Scientist: The target is a DUF403 domain-containing protein from unclassified Elusimicrobiota, with this sequence: MRLYILKLKNKPLYSIARLTRAILLDLDRFLHPAKPGKKHAHYDFQHQAALARDHCTFDNPAYSRAVQQLENFSAHLERIRFDAHGRAAQGDEFIRYSFFLLHEALEIIYRNLVALRRRPPFPDIRVISGHARKNLQLARRQAAMDDADFIGNLKFDSIYVSLGKCFDCLEQYFDALSAIR

The starting design is a 69-residue minibinder: MSKKVKILMEKIESHNKEISEEIDSEYDLDNLEDFLERTFVNNNELSDEEREIVRKAIKKIIKKLRKKL

Predicted starting complex, target first:
Amino acid sequence: MRLYILKLKNKPLYSIARLTRAILLDLDRFLHPAKPGKKHAHYDFQHQAALARDHCTFDNPAYSRAVQQLENFSAHLERIRFDAHGRAAQGDEFIRYSFFLLHEALEIIYRNLVALRRRPPFPDIRVISGHARKNLQLARRQAAMDDADFIGNLKFDSIYVSLGKCFDCLEQYFDALSAIR
Amino acid sequence: MSKKVKILMEKIESHNKEISEEIDSEYDLDNLEDFLERTFVNNNELSDEEREIVRKAIKKIIKKLRKKL
């Protein structure tokens, strides 16, 4: 409903909101794995990002920066999935907390986009990412403490690095959206 | 070479095959080098001389992997 109104009023921002929703669904799938018998809708993120770039070609360069950061974010999530394959990544509290923080921040941004709200200072994105980076720093230290499962610990360390990059993308995305206003 | 350094280098070498099999062309070798250093150099009590010996071994592994990729 609100997304439909945004599509009519601001097509580049509609495209950005759709990409943001796609990332939110990916984060949610990690936090809440599908119950038996439930299906997940297919979403071709790269196709939708290409459409978004077409909509942003002749507009404010902040639109293109926002799309680029969402593409980078999605690419880091794909690397996380690759590194997590065959491992109990969903049981790792550092990973779960990072996904939760990313999800909560993007949910607030998404709600403001579809409502076309003039944003008051969101509870500082950099405060959220700062807490997350300290948590990931601890996780990376712990991953390097024991070599009993060296390859497993290396893969988890890679996931922690990729999560840090997701928070970098979140900050740059927020900054790009702020410049659109 | 101290006994501690010899043990560390044997541990690193024991992982070499697994690392070669798990690392693909898209993997970040700088992150691997950093993880090896954190695991085997920074988390052990080593003299400056001992640290350099282990770092040299790590750099050789990274150099060999870079040629493969």
């Amino acid at each position: 409903m609100r997304l439909y109104i945004l599509k009519l009023k601001n097509k580049p921002l509609y495209s950005i909101a759709r990409l943001t929703r796609a990332i939110l669904l990916d984060l949610d799938r990690f936090l809440h794995p599908a119950k038996p018998g439930k299906k997940h809708a297919h979403y071709d993120f790269q196709h939708q990002a290409a459409l978004a770039r077409d909509h942003c070609t002749f507009d404010n360069p902040a639109y293109s920066r926002a799309v680029q950061q969402l593409e980078n974010f999605s690419a880091h999530l794909e690397r996380i999935r690759f590194d997590a394959h065959g491992r109990a990544a969903q049981g790792d509290e550092f990973i779960r907390y990072s996904f939760f923080l990313l999800h909560e921040a993007l949910e607030i941004i998404y709600r403001n986009l579809v409502a076309l709200r003039r944003r008051p200072p969101f509870p500082d994105i950099r405060v959220i990412s700062g807490h997350a980076r300290k948590n990931l720093q601890l996780a990376r230290r712990q991953a390097a403490m024991d070599d009993a499962d060296f390859i497993g610990n290396l893969k988890f360390d890679s996931i922690y690095v990729s999560l840090g990059k997701c928070f970098d993308c979140l900050e740059q995305y927020f900054d790009a959206l702020s410049a659109i206003r | 070479m101290s006994k501690k350094v010899k043990i560390l280098m044997e541990k690193i070498e024991s992982h070499n095959k697994e690392i070669s099999e798990e690392i693909d062309s898209e993997y970040d070798l700088d992150n691997l080098e950093d993880f090896l250093e954190r695991t085997f150099v920074n988390n052990n009590e080593l003299s400056d001389e001992e640290r350099e010996i282990v770092r040299k071994a790590i750099k050789k592994i990274i150099k060999k992997l870079r040629k493969k990729l």

Every structure and binding outcome here is a computer prediction, not a measurement.

Does changing the binder's Phe35 to Tyr weaken or strengthen its association with the target?

Colleague: It weakens the predicted association greatly. Phe35, on the binder's second helix, nestles among the target's Ala143, Ala144, Phe150, Asn153, Leu154 and Asp157. Tyrosine adds only a hydroxyl, yet the binder can no longer be placed reliably. The pocket may have no room or hydrogen-bonding partner for that group. The starting design remains the incumbent.

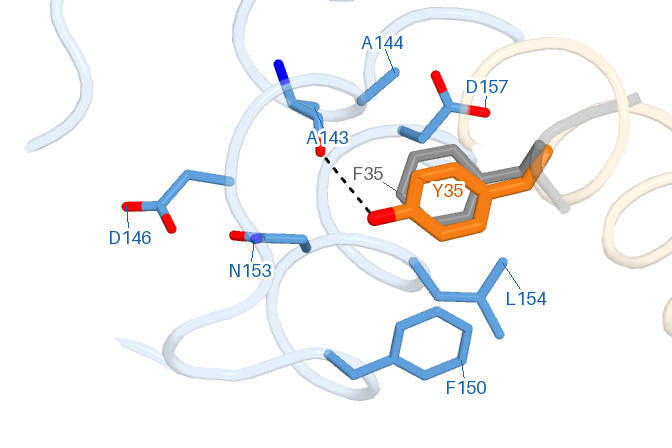
Phe35 to Tyr, with the old side chain gray, the new one orange, and target residues including Ala143, Phe150 and Leu154 blue. These views use one predicted model apiece and draw its polar contacts as dashes; the text counts only contacts that most of the models share.

Scientist: How would you rate Glu26 to Asp with Asn31 to Leu: positive, negative or null for affinity?

Colleague: Positive, by the prediction. Neither original residue, both on the second helix, keeps steady contact with the target. Now Asp26 grazes the target's Arg79, and Leu31 rests against its Ser158. Leucine may help by covering more target surface, but the credit cannot be divided. Both edits enter the incumbent.

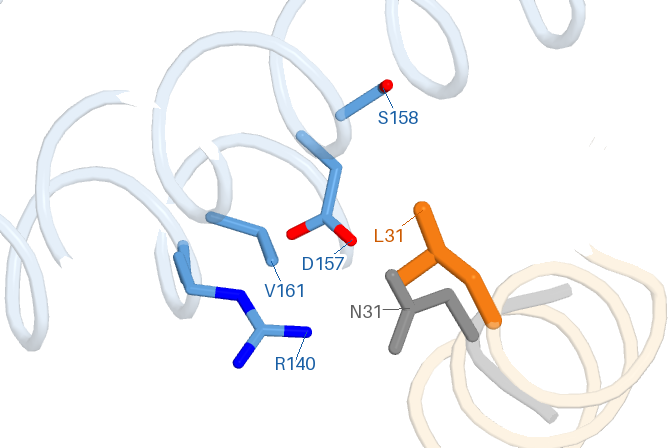
Asn31 to Leu, with the target's Arg140, Asp157, Ser158 and Val161.

Scientist: Does Leu32 to Ala render the binder less effective at binding the target?

Colleague: No, it is predicted to be about equally effective. Leu32, on the second helix, lies against the target's Leu154, which the shorter alanine hardly reaches. That contact apparently contributes little. The incumbent keeps leucine.

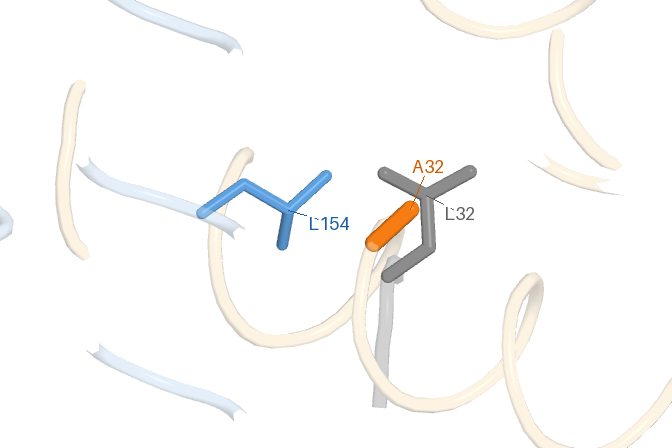
Leu32 to Ala, beside the target's Leu154.

Scientist: Would Leu32 to Phe with Phe40 to Leu likely compromise the binder's hold?

Colleague: Yes, the modelled hold suffers badly. In the incumbent, Leu32 meets the target's Leu154, while Phe40, further along the same helix, meets its Asp147 and Phe150. The variant has no dependable bound arrangement. A ring at 32 might crowd the interface, or leucine at 40 might leave a gap. Neither edit is kept.

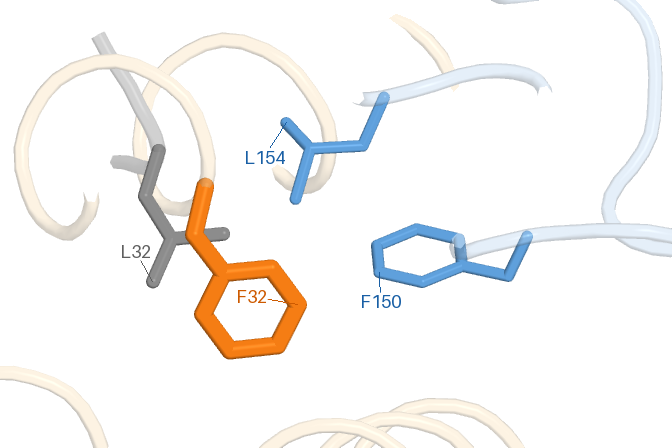
Leu32 to Phe, overlaid on the earlier design's pose, with the target's Phe150 and Leu154.

Scientist: Does Lys11 to Pro weaken or strengthen the association?

Colleague: It weakens it sharply in the prediction, leaving the binder's placement uncertain. Lys11, on the first helix, forms a salt bridge with the target's Asp147. Proline removes the charge and lacks the backbone hydrogen that helical bonding needs, so either loss could be responsible. Lys11 stays.

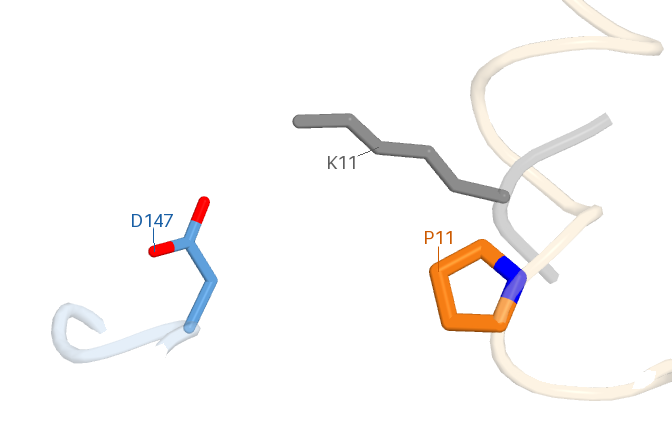
Lys11 to Pro, with the target's Asp147.

Scientist: Rate Arg38 to Asn as positive, negative or null for affinity.

Colleague: Strongly negative, as computed. From the second helix, Arg38 hydrogen-bonds to the backbone of the target's Arg140, despite their like charges, and forms a salt bridge with its Asp157. Short, neutral asparagine only brushes the target's Ala144. The binder's His15 and Phe40 also lose contact with the target's Asp147. Arginine's reach and charge seem important, and it stays.

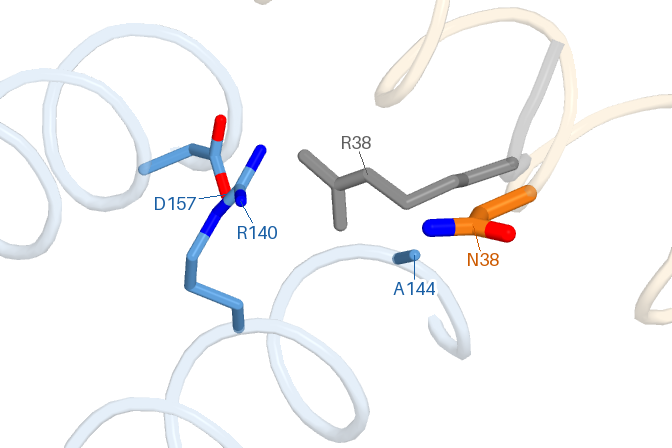
Arg38 to Asn, with the target's Arg140, Ala144 and Asp157.

Scientist: Does Phe35 to Lys make the binder less effective?

Colleague: Yes, it is predicted to be far less effective, and no convincing complex emerges. The ring enclosed by the target's Ala143, Phe150, Leu154 and their neighbours gives way to a flexible, charged chain. Burying that charge is probably costly, even with the target's Asp157 nearby. The incumbent stands.

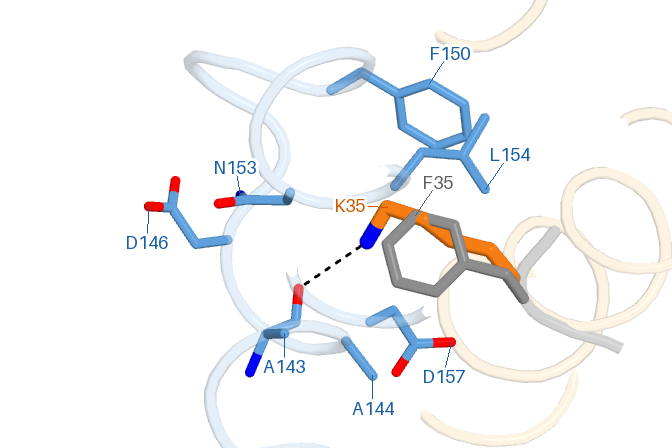
Phe35 to Lys, with target residues including Phe150, Leu154 and Asp157.

Scientist: Would Lys11 to Glu with His15 to Phe compromise the hold?

Colleague: Yes, severely, according to the prediction. Both first-helix residues engage the target's Asp147 in the incumbent, Lys11 by a salt bridge and His15 by a hydrogen bond, and His15 also touches the target's Phe150. The variant finds no reliable fit. Glutamate could repel the aspartate, and phenylalanine cannot make the hydrogen bond, but their effects are not separated. Both are dropped.

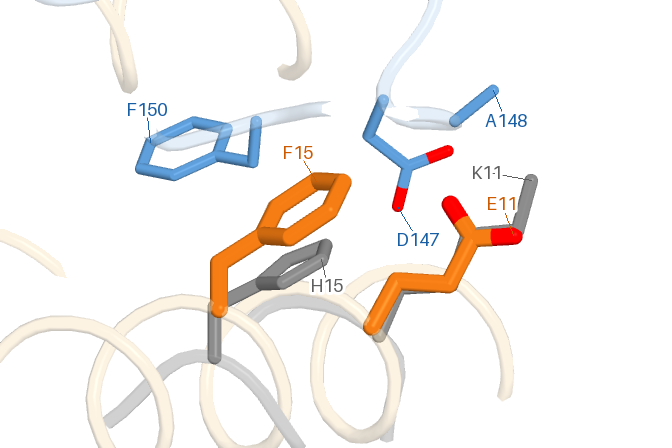
Lys11 to Glu and His15 to Phe, overlaid on the earlier pose, with the target's Asp147, Ala148 and Phe150.

Scientist: Does Asp26 to Gln with Leu32 to Asp weaken or strengthen the association?

Colleague: It weakens the computed association greatly, with no trustworthy placement. Asp26 only skims the target's Arg79, while Leu32 meets its Leu154. Since alanine is tolerated at 32, a charge beside that nonpolar residue is a likelier problem than lost bulk, though Gln26 may contribute. The incumbent is unchanged.

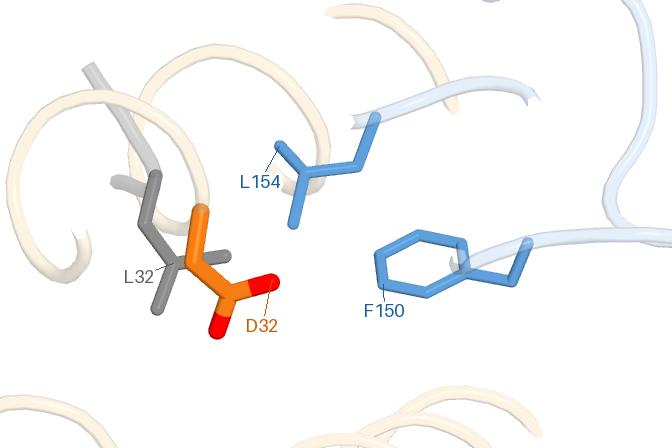
Leu32 to Asp, overlaid on the earlier pose, with the target's Phe150 and Leu154.

Scientist: Is Asn43 to Val positive, negative or null for affinity?

Colleague: Negative, as modelled. Asn43, on the second helix, hydrogen-bonds to the backbone of the target's Ala144. Valine's side chain cannot, and only lightly touches that residue and the neighbouring Met145. The binder's Glu22 gains contact with the target's Lys155, but His15 and Phe40 lose theirs with the target's Asp147. The hydrogen bond may help seat the binder, and Asn43 stays.

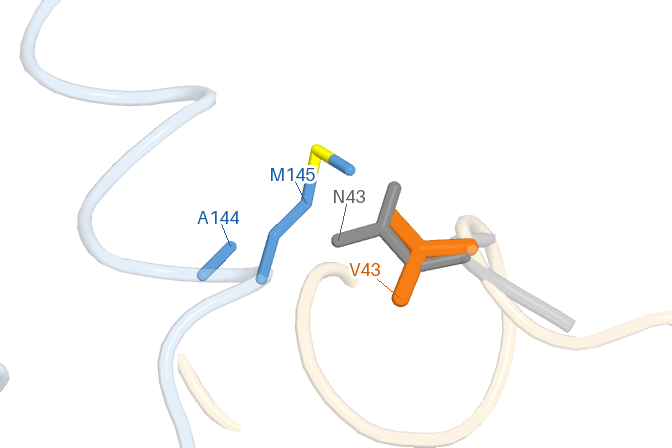
Asn43 to Val, with the target's Ala144 and Met145.

Scientist: Does Glu18 to Arg with Arg38 to Gln render the binder less effective?

Colleague: Yes, predicted binding falls. Position 18, on the first helix, touches the target's Ile151 with either side chain. Gln38 gives up the bonds to the target's Arg140 backbone and Asp157, and just grazes its Ala144. The binder's Thr39 gains contact with the target's Phe150. The resemblance to Asn38 points toward the lost arginine, without clearing Arg18. Neither edit is kept.

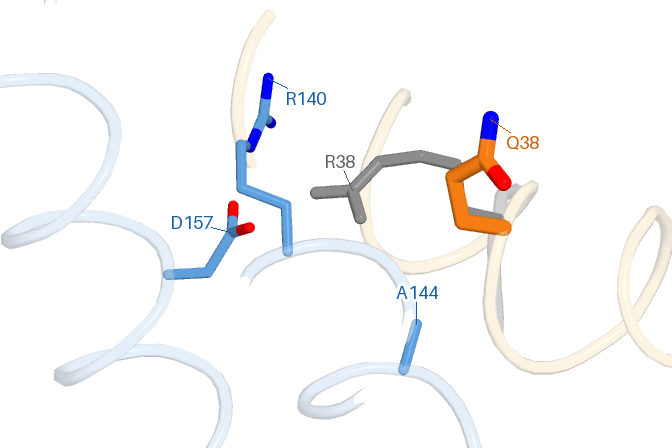
Arg38 to Gln, with the target's Arg140, Ala144 and Asp157.

Scientist: Would His15 to Met likely compromise the hold?

Colleague: Unlikely; the predicted hold stays about the same. Methionine loses histidine's hydrogen bond to the target's Asp147 but still lies against its Phe150. The binder's Lys11 and Thr39 add packing against those two residues respectively, perhaps compensating. The incumbent keeps His15.

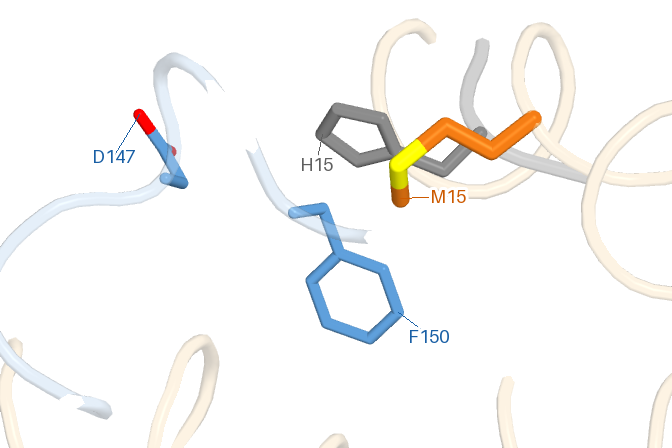
His15 to Met, with the target's Asp147 and Phe150.

Scientist: Does Ile19 to Thr with Glu22 to Asp weaken or strengthen the association?

Colleague: It weakens it greatly in the prediction, and the bound position becomes unclear. From the first helix, Ile19 meets the target's Phe150 and Glu22 its Ile151. Both replacements are smaller, and threonine is more polar than isoleucine, so together they may cover this hydrophobic patch poorly. Both are discarded.

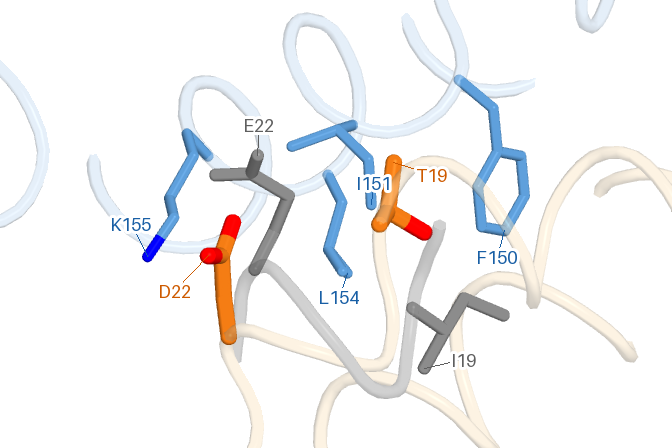
Ile19 to Thr and Glu22 to Asp, overlaid on the earlier pose, with the target's Phe150, Ile151, Leu154 and Lys155.

Scientist: Rate Phe40 to Tyr as positive, negative or null for affinity.

Colleague: Positive, as computed. The ring still sits against the target's Asp147 and Phe150, and now hydrogen-bonds to that aspartate. The binder's His15 lets go of the same aspartate, while its Glu22 gains contact with the target's Lys155. The hydroxyl that fares so poorly at 35 probably helps here because it finds a partner without spoiling the packing. Tyr40 joins the incumbent.

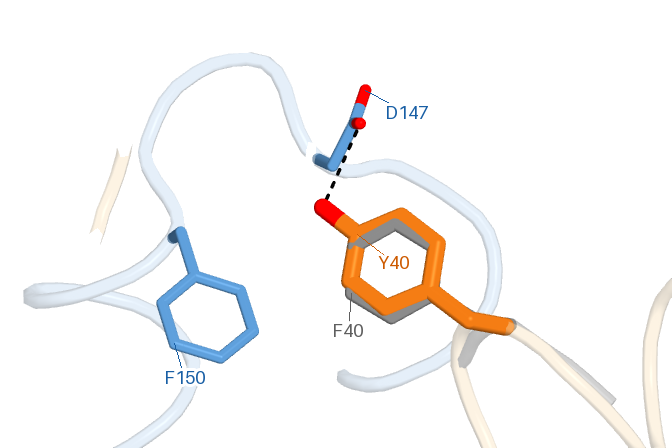
Phe40 to Tyr, with the target's Asp147 and Phe150.

Scientist: Does Asp24 to Ile with Phe35 to Trp make the binder less effective?

Colleague: Yes, far less effective in the prediction, with no credible docked arrangement. Asp24 sits in a binder loop without steady target contact, whereas Phe35 fills the pocket beside the target's Phe150 and Leu154. Tryptophan is plausibly too large, although the loop edit could also matter. Neither is carried forward.

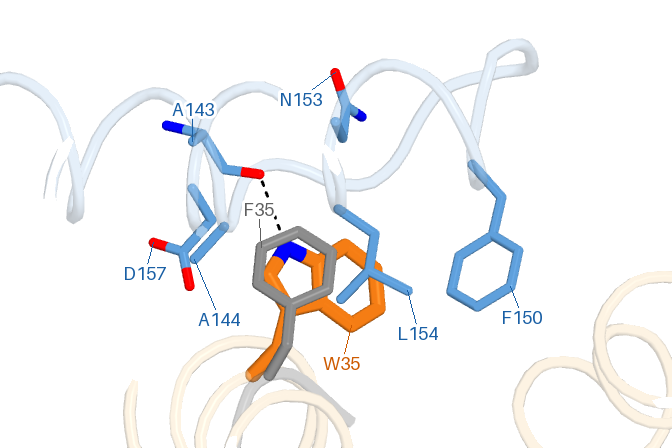
Phe35 to Trp, with target residues including Ala143, Phe150 and Leu154.

Scientist: Would Ile19 to Leu compromise the hold?

Colleague: Unlikely; the hold is predicted to tighten. Leucine keeps the contact with the target's Phe150 and also reaches its Ile151. The binder's Leu32 and Thr39 pick up packing against the target's Leu154 and Phe150 respectively, while Glu22 loses its packing against the target's Lys155. Leucine is the same size but branches further from the backbone, which may suit this patch. It joins the incumbent.

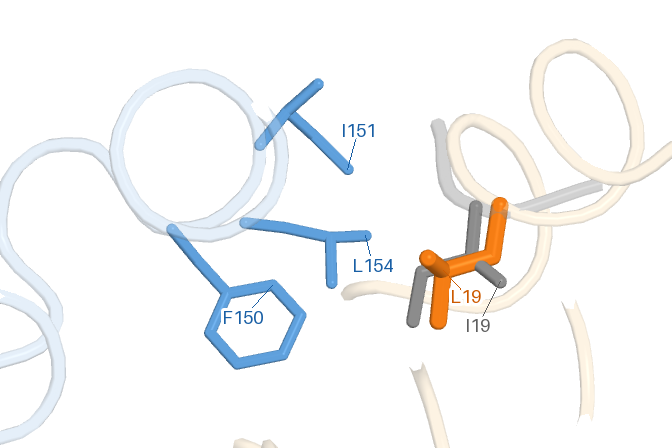
Ile19 to Leu, with the target's Phe150, Ile151 and Leu154.

Scientist: Which design is best overall?

Colleague: The one carrying Ile19 to Leu, Glu26 to Asp, Asn31 to Leu and Phe40 to Tyr. Its interface is confidently modelled, and its predicted binding is far better than the starting design's. Its sequence is: MSKKVKILMEKIESHNKELSEEIDSDYDLDLLEDFLERTYVNNNELSDEEREIVRKAIKKIIKKLRKKL

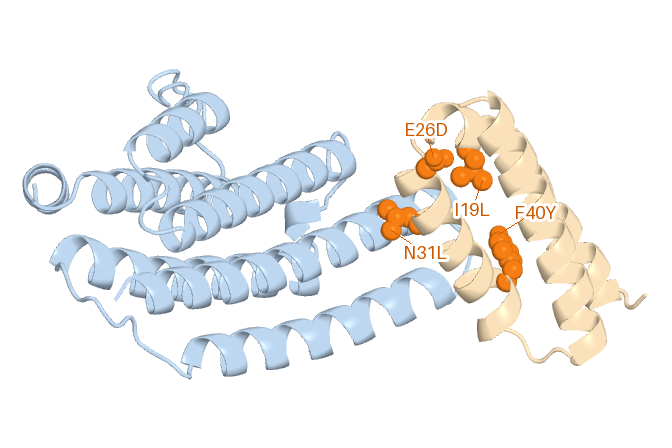
The whole final complex, with the target pale blue, the binder pale orange, and side chains that differ from the start as orange spheres.

Scientist: What does this target want from a binder?

Colleague: The predictions favor closely fitted nonpolar packing around the target's Phe150, Ile151 and Leu154, with phenylalanine at binder position 35 and leucine at 19. Around that core they favor well-placed polar groups: Tyr40 and probably Lys11 for the target's Asp147, Arg38 for its Asp157 and Arg140 backbone, and Asn43 for its Ala144 backbone. The binder's Asp26 and Leu31 are supported only as a pair, while methionine at 15 and alanine at 32 are tolerated.

They disfavor tyrosine or lysine at 35, proline at 11, shorter neutral residues at 38 and valine at 43. Less certainly, because the edits come in pairs, they argue against tryptophan at 35, a ring or negative charge at 32, and smaller side chains at 19, 22 and 40.